Reshaping a three-helix minibinder against TRAPPC4

The target is trafficking protein particle complex subunit 4 (TRAPPC4), and the starting design is a 67-residue minibinder.

Target sequence: MAIFSVYVVNKAGGLIYQWDSYSPRAEAEKTFSYPLDLLLKLHDERVLVAFGQRDGIRVGHAVLAINGMDVNGKYTADGKEVLEYLGNPANYPVSIRFGRPRLTSNEKLMLASMFHSLFAIGSQLSPEQGSSGIEMLETDTFKLHCFQTLTGIKFVVLADPRQAGIDSLLRKIYEIYSDFALKNPFYSLEMPIRCELFDQNLKLALEVAEKAGTFGPGS

Starting design: GEEEEREFDEVFEQLERFFRRLGRHGFFELIRRLRERLKNNPGVDLRRVVRKLRRLYERLRRMFERQ

Predicted starting complex, target first:
């Protein structure tokens, strides 16, 4: 899936919604023969894809499981070191599940703090496309797209740099937020978004945007 | 001024080193791109940027590093 994550951050810098593409549909499990045609590297106590590509597996994905056994950082559940295990031809063929690394609670707080500061600093930059704040930042591995409302609510999408139509997706996400959060008389802007209709509509919008490569408002 | 530019470079280097140590390469790259964008914008209030980023760095340090 080329859209990696969606975040909603309130005026105070709190993370009020998070979606990651770590659903089972976003994970890839493949059986490999020796030698592995992906370069894996230990990074921050996690085994990540450093180079190579296959359907559904890309740079930055983590090894999540080996032969159905969950990986906890750099070790399998039974204590084997992942890179050592995968370097031994005798352990092949091997089934490996890949996906994006999961965020810890501290990493979620880090994201909210970083986005809050990013948008606060962005208030000093001219809006590039007529909105307030930083609109887009591109890195080698992802592109951040963002949109801030007049009430200070911030919508952030992280996607593959090649994914088109993310600006339209952001506008659709704001429409969904308006329909299913703002129009609820018991909802306040500081509250987490805990609405099944928001989740369902977001999922549909992401599927449409990813299939089309573009996403138009309501058309 | 020259002192504000030095403080700007210092706080960004602290954040870049922090994210590199955490292994969060996406955020390391994001911080580098933000630094480039801010350096290319002469209207930026460097004192305000430094203040905000120092607060961010201290909050992150408390979350992830020994005191």
């Amino acid at each position: 899936m080329a859209i990696f994550s969606v975040y909603v951050v309130n005026k105070a810098g709190g993370l009020i919604y998070q979606w990651d593409s770590y659903s089972p549909r976003a994970e890839a499990e493949k059986t490999f023969s020796y030698p592995l045609d992906l370069l894996l590297k230990l990074h921050d106590e996690r085994v990540l894809v450093a180079f190579g590509q296959r359907d559904g597996i890309r740079v930055g994905h983590a090894v999540l499981a080996i032969n159905g056994m969950d990986v906890n950082g750099k070790y399998t559940a039974d204590g084997k070191e992942v890179l050592e295990y995968l370097g031994n031809p005798a352990n092949y063929p091997v089934s490996i599940r890949f996906g994006r690394p999961r965020l810890t609670s501290n990493e979620k707080l880090m994201l909210a703090s970083m986005f809050h500061s990013l948008f606060a600093i962005g208030s000093q930059l001219s809006p590039e496309q007529g909105s307030s704040g930083i609109e887009m930042l591109e890195t080698d591995t992802f592109k951040l797209h963002c949109f801030q409302t007049l009430t200070g609510i911030k919508f952030v999408v992280l996607a593959d740099p090649r994914q088109a139509g993310i600006d339209s997706l952001l506008r659709k996400i704001y429409e969904i937020y308006s329909d299913f959060a703002l129009k609820n008389p018991f909802y306040s802007l500081e509250m987490p978004i805990r609405c099944e209709l928001f989740d369902q509509n977001l999922k549909l919008a992401l599927e449409v945007a990813e299939k089309a490569g573009t996403f138009g408002p309501g058309s | 001024g020259e002192e504000e530019e030095r403080e700007f470079d210092e706080v960004f280097e602290q954040l870049e080193r922090f994210f590199r140590r955490l292994g969060r390469h996406g955020f390391f790259e994001l911080i580098r791109r933000l630094r480039e964008r801010l350096k290319n914008n002469p209207g930026v209030d460097l004192r305000r940027v430094v203040r905000k980023l120092r607060r961010l760095y201290e909050r992150l340090r408390r979350m992830f590093e020994r005191q």

Every structure and effect described here comes from computer prediction, with nothing measured. Residues numbered above 100 belong to the target, and lower numbers are the binder's unless stated otherwise.

The binder sits against a largely hydrophobic target helix running from about Asn106 to Leu125. Its third helix lines this stretch with side chains such as Leu53, Leu56 and Leu60. Its second helix also reaches the neighbouring loop, from Leu137 to Phe142. The first helix contributes Phe19, and Arg24 in the turn after it pairs with Glu107. Each mutant is built on the best design so far, the current lead, and compared with it.

Mutant 1. The swap p.Leu53Ile changes a third-helix leucine that rests on Ile121. Between the current lead and this mutant, neither is predicted to be the better binder, so the lead stays. Isoleucine keeps the Ile121 contact, although Arg33 loses a hydrogen bond to the Glu138 backbone. The two side chains match in size and greasiness, and this spot seems to accept either shape.

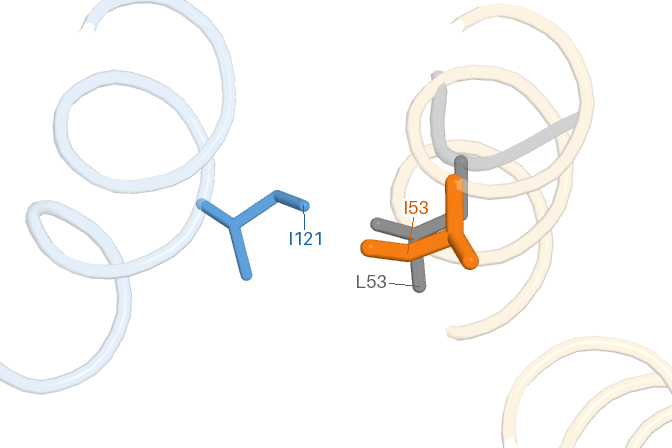
The p.Leu53Ile site beside target Ile121, with the old side chain in gray, the new one in orange and the target in blue. Throughout, dashed lines are the polar contacts of just the one model drawn; some don't hold up in repeat predictions, and the text doesn't count them.

Mutant 2. Here p.Gly23Ser comes together with p.Arg37Gln. Gly23, in the first turn, has no steady target contact, while Arg37 in the second helix lies against Leu125 and hydrogen-bonds to the Met136 backbone. Bearing both swaps, the binder is predicted to bind less strongly, and the pair is dropped. The model cannot place this mutant with confidence, so there are no new contacts to read. Glutamine may lack arginine's reach, or the turn may need glycine's flexibility, but the two effects cannot be separated.

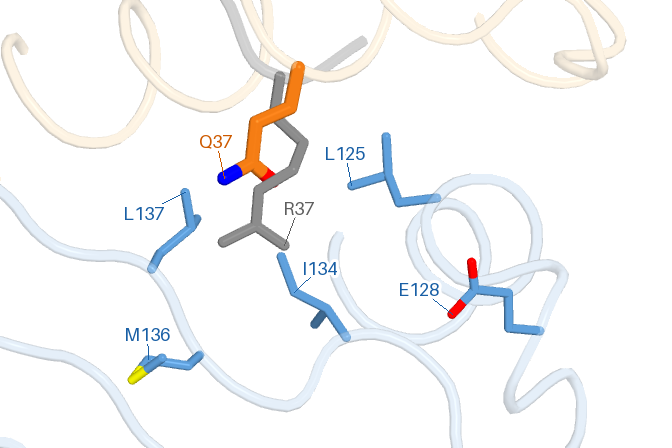
The p.Arg37Gln site with target Leu125, Glu128, Ile134, Met136 and Leu137.

Mutant 3. The swap p.Arg48Tyr replaces a third-helix arginine that hydrogen-bonds to Ser123. Should it be adopted, the target is expected to be held more tightly, and this mutant becomes the current lead. Tyrosine packs against Ala120 and hydrogen-bonds to that residue's backbone. Alanine's tiny side chain leaves room on the target helix, and a flat ring probably covers that surface better than a flexible, charged chain.

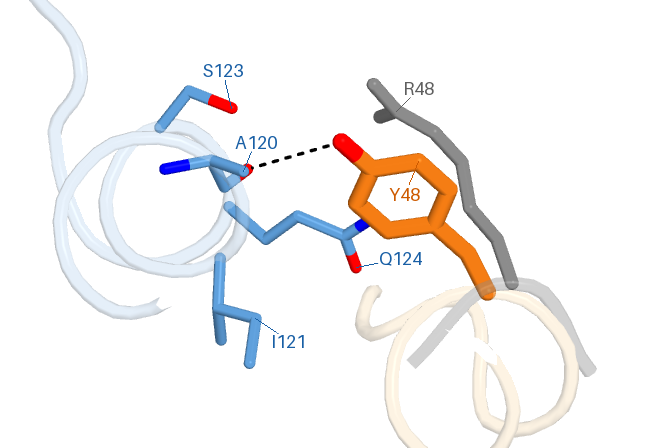
The p.Arg48Tyr site with target Ala120, Ile121, Ser123 and Gln124.

Mutant 4. Next is p.Asn41Ile, in the loop between the second and third helices, where asparagine now hydrogen-bonds to the Gln124 backbone. Of the two designs, the current lead is the better predicted binder and is kept. Isoleucine leans on Leu125, but its side chain cannot form a hydrogen bond. Elsewhere, Phe27 and Met63 gain packing while Leu34 loses Leu137. Backbone groups near the end of a helix often lack partners, which may be why the polar residue suits this place better.

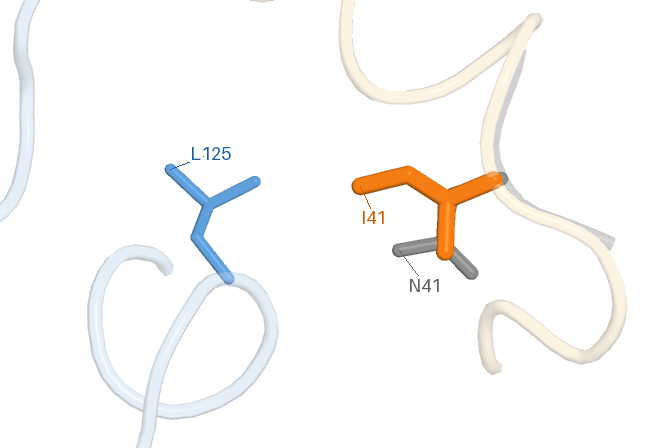
The p.Asn41Ile site with target Leu125, the old binder being laid onto the new pose.

Mutant 5. The swap p.Leu30Thr alters a second-helix leucine nestled against Leu137, Phe142 and Leu144. With threonine there, the binder is predicted to bind far less strongly, and the lead is unchanged. No reliable binding arrangement emerges for the mutant. Threonine is shorter, carries a hydroxyl and is less comfortable in a helix, so it probably leaves this oily pocket poorly filled.

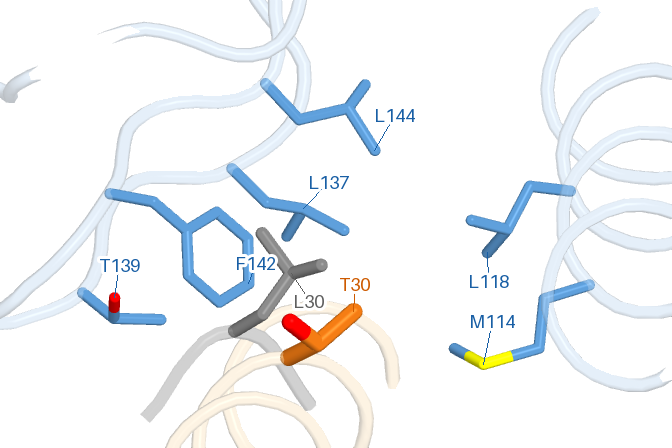
The p.Leu30Thr site with target Met114, Leu118, Leu137, Thr139, Phe142 and Leu144.

Mutant 6. With p.Arg33Ala, the second helix gives up an arginine that lies along Glu138 and Thr139 and forms a salt bridge with Asp140. If the swap is made, the target should be held about equally tightly in the model, so the lead keeps its arginine. Alanine touches only Leu137. In this design, that small hydrophobic contact may offset the lost salt bridge, since charge pairs exposed to water often contribute little.

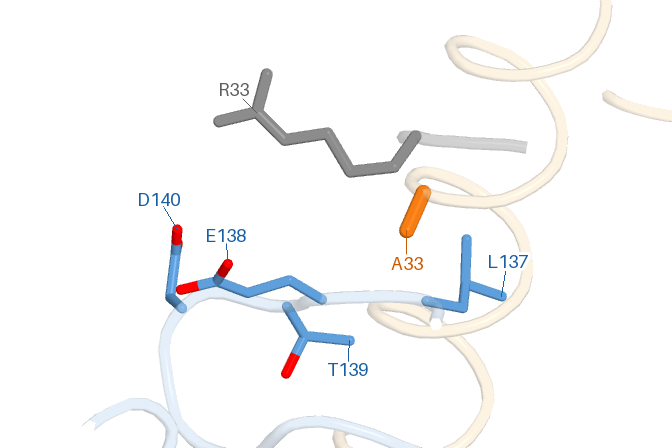
The p.Arg33Ala site with target Leu137, Glu138, Thr139 and Asp140.

Mutant 7. Two third-helix swaps arrive together, p.Tyr48Phe and p.Phe64Gln. Tyr48 packs on Ala120 and bonds to its backbone, while Phe64 touches Asn106, Glu107 and Met110. Of the current lead and the double mutant, the better predicted binder is the mutant, which takes over with both swaps. Phe48 rests on Ala120 and Gln124, and Gln64 keeps only Met110. Phe18 and Met63 also settle onto Met110 as Phe27 leaves it. A ring at position 48 seems able to work without its hydroxyl, and glutamine may suit the partly polar edge around position 64, but neither swap can be credited alone.

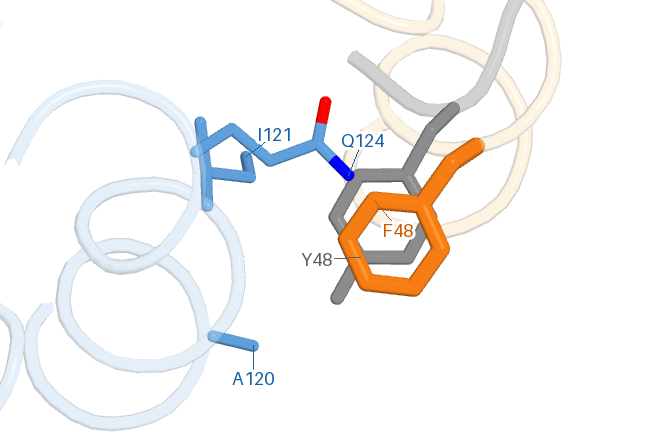
The p.Tyr48Phe site with target Ala120, Ile121 and Gln124.

Mutant 8. This mutant combines p.Phe27Ile and p.Arg33His in the second helix. Phe27 sits on Leu111, while Arg33 bonds to the Glu138 backbone and pairs with Asp140. Carrying these swaps, the binder is predicted to bind much less strongly, and neither goes forward. Ile27 touches Leu111 and Met114, and His33 touches Leu137 and Thr139 without either of arginine's polar links. Nearby, Glu29 loses Thr139 and Ile31 loses Met114, though Leu30 and Arg37 gain contacts. The missing ring, the missing charge or both could be responsible.

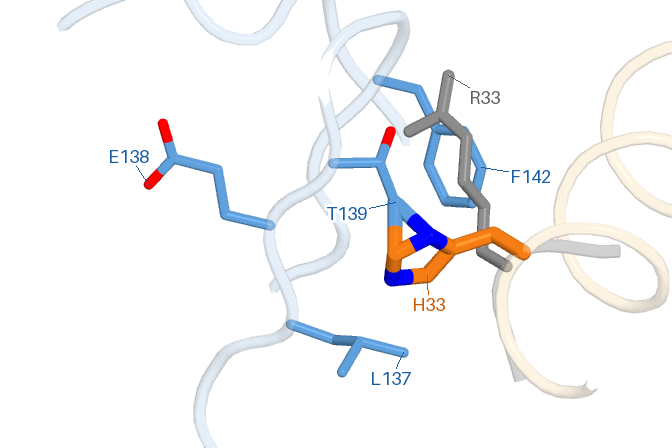
The p.Arg33His site with target Leu137, Glu138, Thr139 and Phe142, the old binder being laid onto the new pose.

Mutant 9. The swap p.Arg33Ala returns, now in the lead carrying Phe48 and Gln64, where the arginine holds the Glu138 backbone and Asp140. Should it be adopted here, the predicted hold on the target is weaker, so Arg33 stays. Alanine again touches only Leu137, but this time Leu30 loses its own contact with that residue, while Glu29 picks up Phe142. Unlike in mutant 6, the arginine being removed has a backbone hydrogen bond, which may explain the different result. A swap that looks neutral in one design need not be neutral in the next.

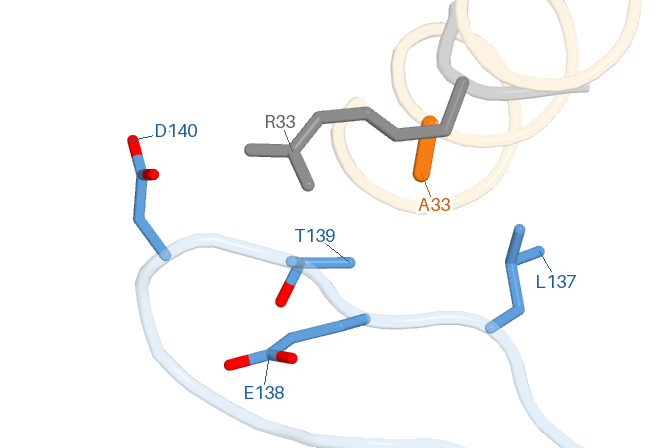
The p.Arg33Ala site with target Leu137, Glu138, Thr139 and Asp140.

Mutant 10. The swap p.Arg24Lys keeps a positive charge in the first turn. Arginine there pairs with Glu107, packs on Leu103 and bonds to the Arg102 backbone, despite the like charge of the target's Arg46 close by. Of the two, the current lead is by far the better predicted binder and is retained. Lysine still pairs with Glu107 and adds a salt bridge to the target's Asp44, but it lets go of Arg102 and Leu103. Charge alone appears insufficient. Arginine's broad, flat tip can donate hydrogen bonds in several directions, which probably lets it grip the loop and the helix together.

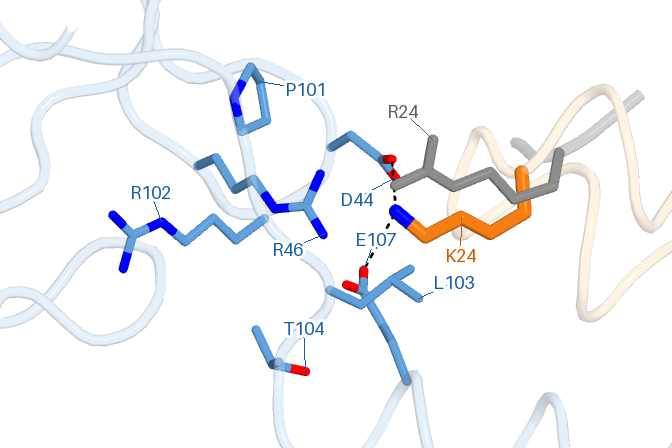
The p.Arg24Lys site with target Asp44, Arg46, Pro101, Arg102, Leu103, Thr104 and Glu107.

Mutant 11. With p.Leu34Val, a second-helix leucine resting on Leu118 becomes smaller. Bearing this swap, the binder is predicted to bind more strongly, and it becomes the current lead. Valine touches both Leu118 and Leu137. Phe27 now reaches Phe142, Glu29 bonds to the Asp140 backbone and Leu22 meets Glu107, while Leu30 loses Leu144 and both Leu38 and Val49 lose Ile121. A more compact side chain may let the second helix settle closer to the target's loop.

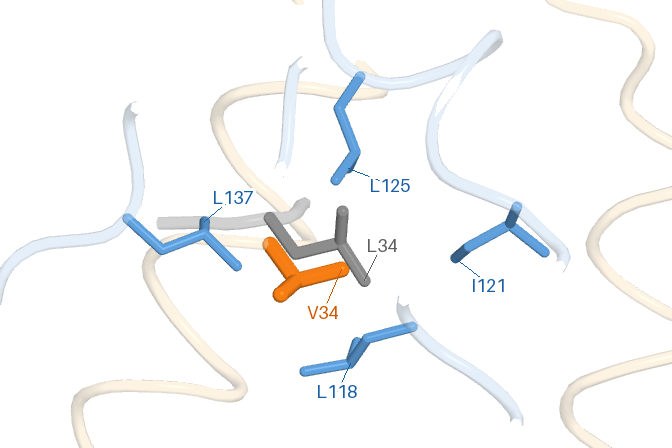
The p.Leu34Val site with target Leu118, Ile121, Leu125 and Leu137.

Mutant 12. The swap p.Gln64Tyr puts a ring near the end of the third helix, where glutamine touches Met110. Were it adopted, the target would be held far more weakly according to the prediction, so Gln64 remains. Tyrosine also touches Met110, so the local contacts explain little. Farther away, Leu22 loses Glu107, Arg24 loses a bond to the Pro101 backbone and Phe27 loses Phe142, although Leu30 and Arg37 gain packing. A bulky ring may nudge this end of the binder out of position, which would also fit the earlier gain when Phe64 was replaced as one of a pair.

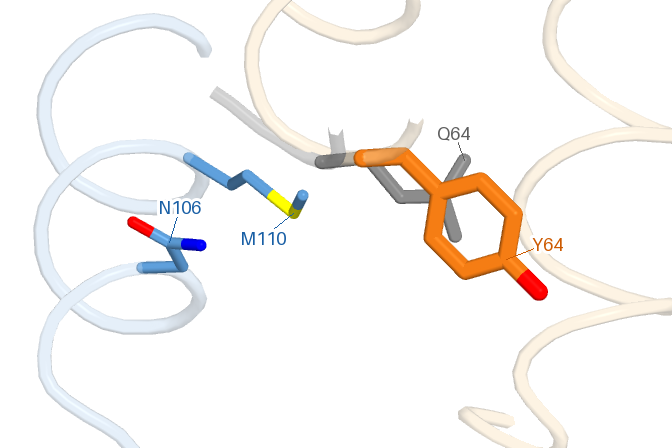
The p.Gln64Tyr site with target Asn106 and Met110.

Mutant 13. The swap p.His25Tyr falls at the start of the second helix, on a residue with no lasting target contact. Between the current lead and the mutant, the prediction favors the lead, which stays. Tyrosine makes no steady contact either. Glu29 loses its bond to the Asp140 backbone and Val34 loses Leu137, while Arg37 trades packing on Met136 for Leu137 and Val49 regains Ile121. The effect seems indirect, and the contacts do not reveal its cause.

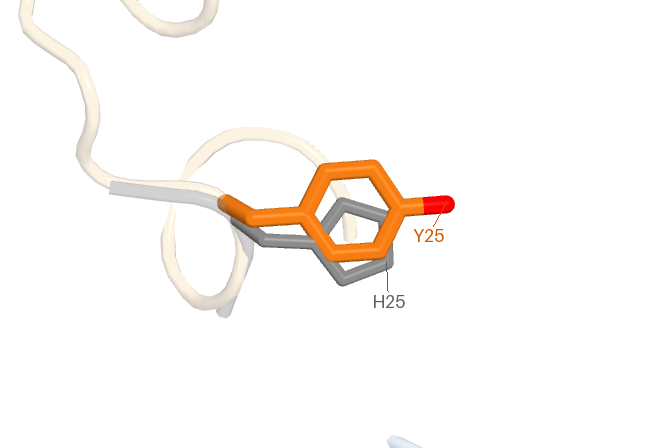
The p.His25Tyr site, with no target residue close enough to be drawn.

Mutant 14. With p.Phe19Leu, the first helix exchanges a ring that packs on Met114 for a smaller hydrophobic group. The binder carrying it is predicted to bind far less strongly, and Phe19 is kept. Leucine makes no steady contact with the target. Phe18 also loses Met110, Leu22 loses Glu107 and Arg24 loses the Pro101 backbone, with some new packing at Arg24 and Leu30. Aromatic rings sit well against methionine, and this one probably has the reach to keep the first helix engaged.

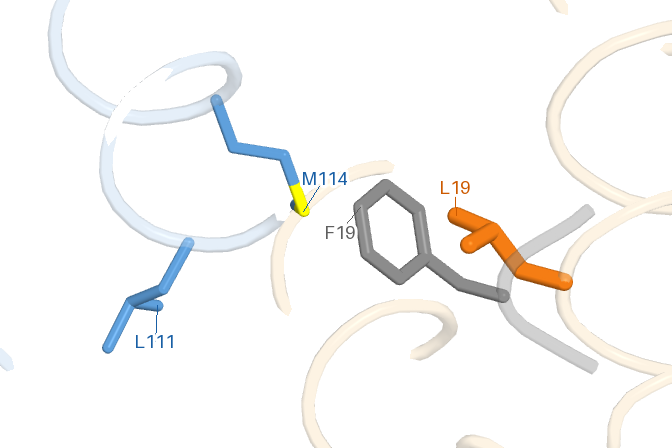
The p.Phe19Leu site with target Leu111 and Met114.

Mutant 15. The swap p.Arg24Lys is tried again, now in the lead carrying Val34. Here arginine bonds to the backbones of both Pro101 and Arg102, packs on Leu103 and pairs with Glu107. Should lysine be adopted, the target is expected to be held much more weakly, so the lead stands. Lysine keeps the Glu107 salt bridge but none of those loop contacts, and it is still near the target's Arg46. Phe27, Glu29 and Leu30 each lose a contact as well, while Arg37 gains some. As in mutant 10, the likely loss is arginine's grip on the loop.

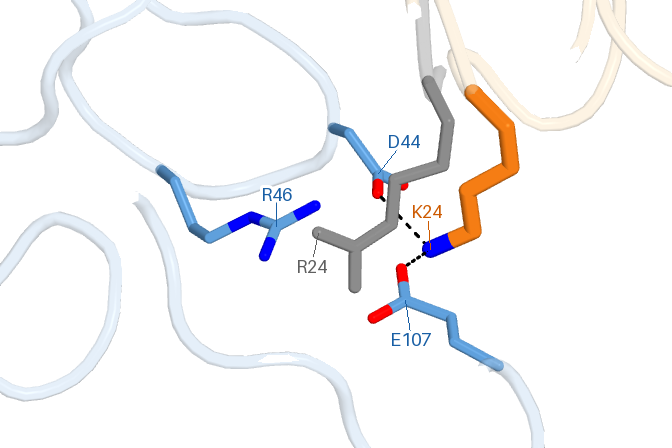
The p.Arg24Lys site with target Asp44, Arg46 and Glu107, the old binder being laid onto the new pose.

The best design overall is mutant 11, which differs from the start by p.Leu34Val, p.Arg48Phe and p.Phe64Gln. It is predicted to bind far better than the starting design, and its interface is modelled with confidence.

Final design: GEEEEREFDEVFEQLERFFRRLGRHGFFELIRRVRERLKNNPGVDLRFVVRKLRRLYERLRRMQERQ

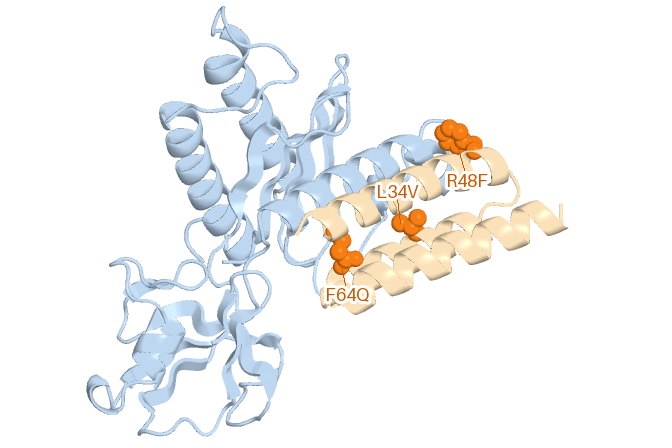
The whole final complex, with the target in pale blue, the binder in pale orange and the side chains that differ from the start as orange spheres.

For this target, the predictions favor a hydrophobic centre with closely matched side-chain sizes. That means phenylalanine at binder position 19 against Met114, leucine at 30 in the pocket by Leu137 and Phe142, and the smaller valine at 34 against Leu118 and Leu137. An aromatic ring at 48 suits the surface over Ala120, while position 53 accepts leucine or isoleucine against Ile121.

Around that centre, they favor polar side chains that reach the target's backbone. Arg24 at the Pro101 to Leu103 loop is the clearest case, followed by Asn41 at Gln124 and, in the later designs, Arg33 at Glu138 and Asp140. Gly23, Phe27 and Arg37 are sensible to keep, though each was changed only as part of a pair. Glutamine is preferred to tyrosine at 64. The predictions argue against lysine at 24, a small polar residue at 30, leucine at 19, isoleucine at 41 and tyrosine at 25, even though that last position makes no steady contact with the target.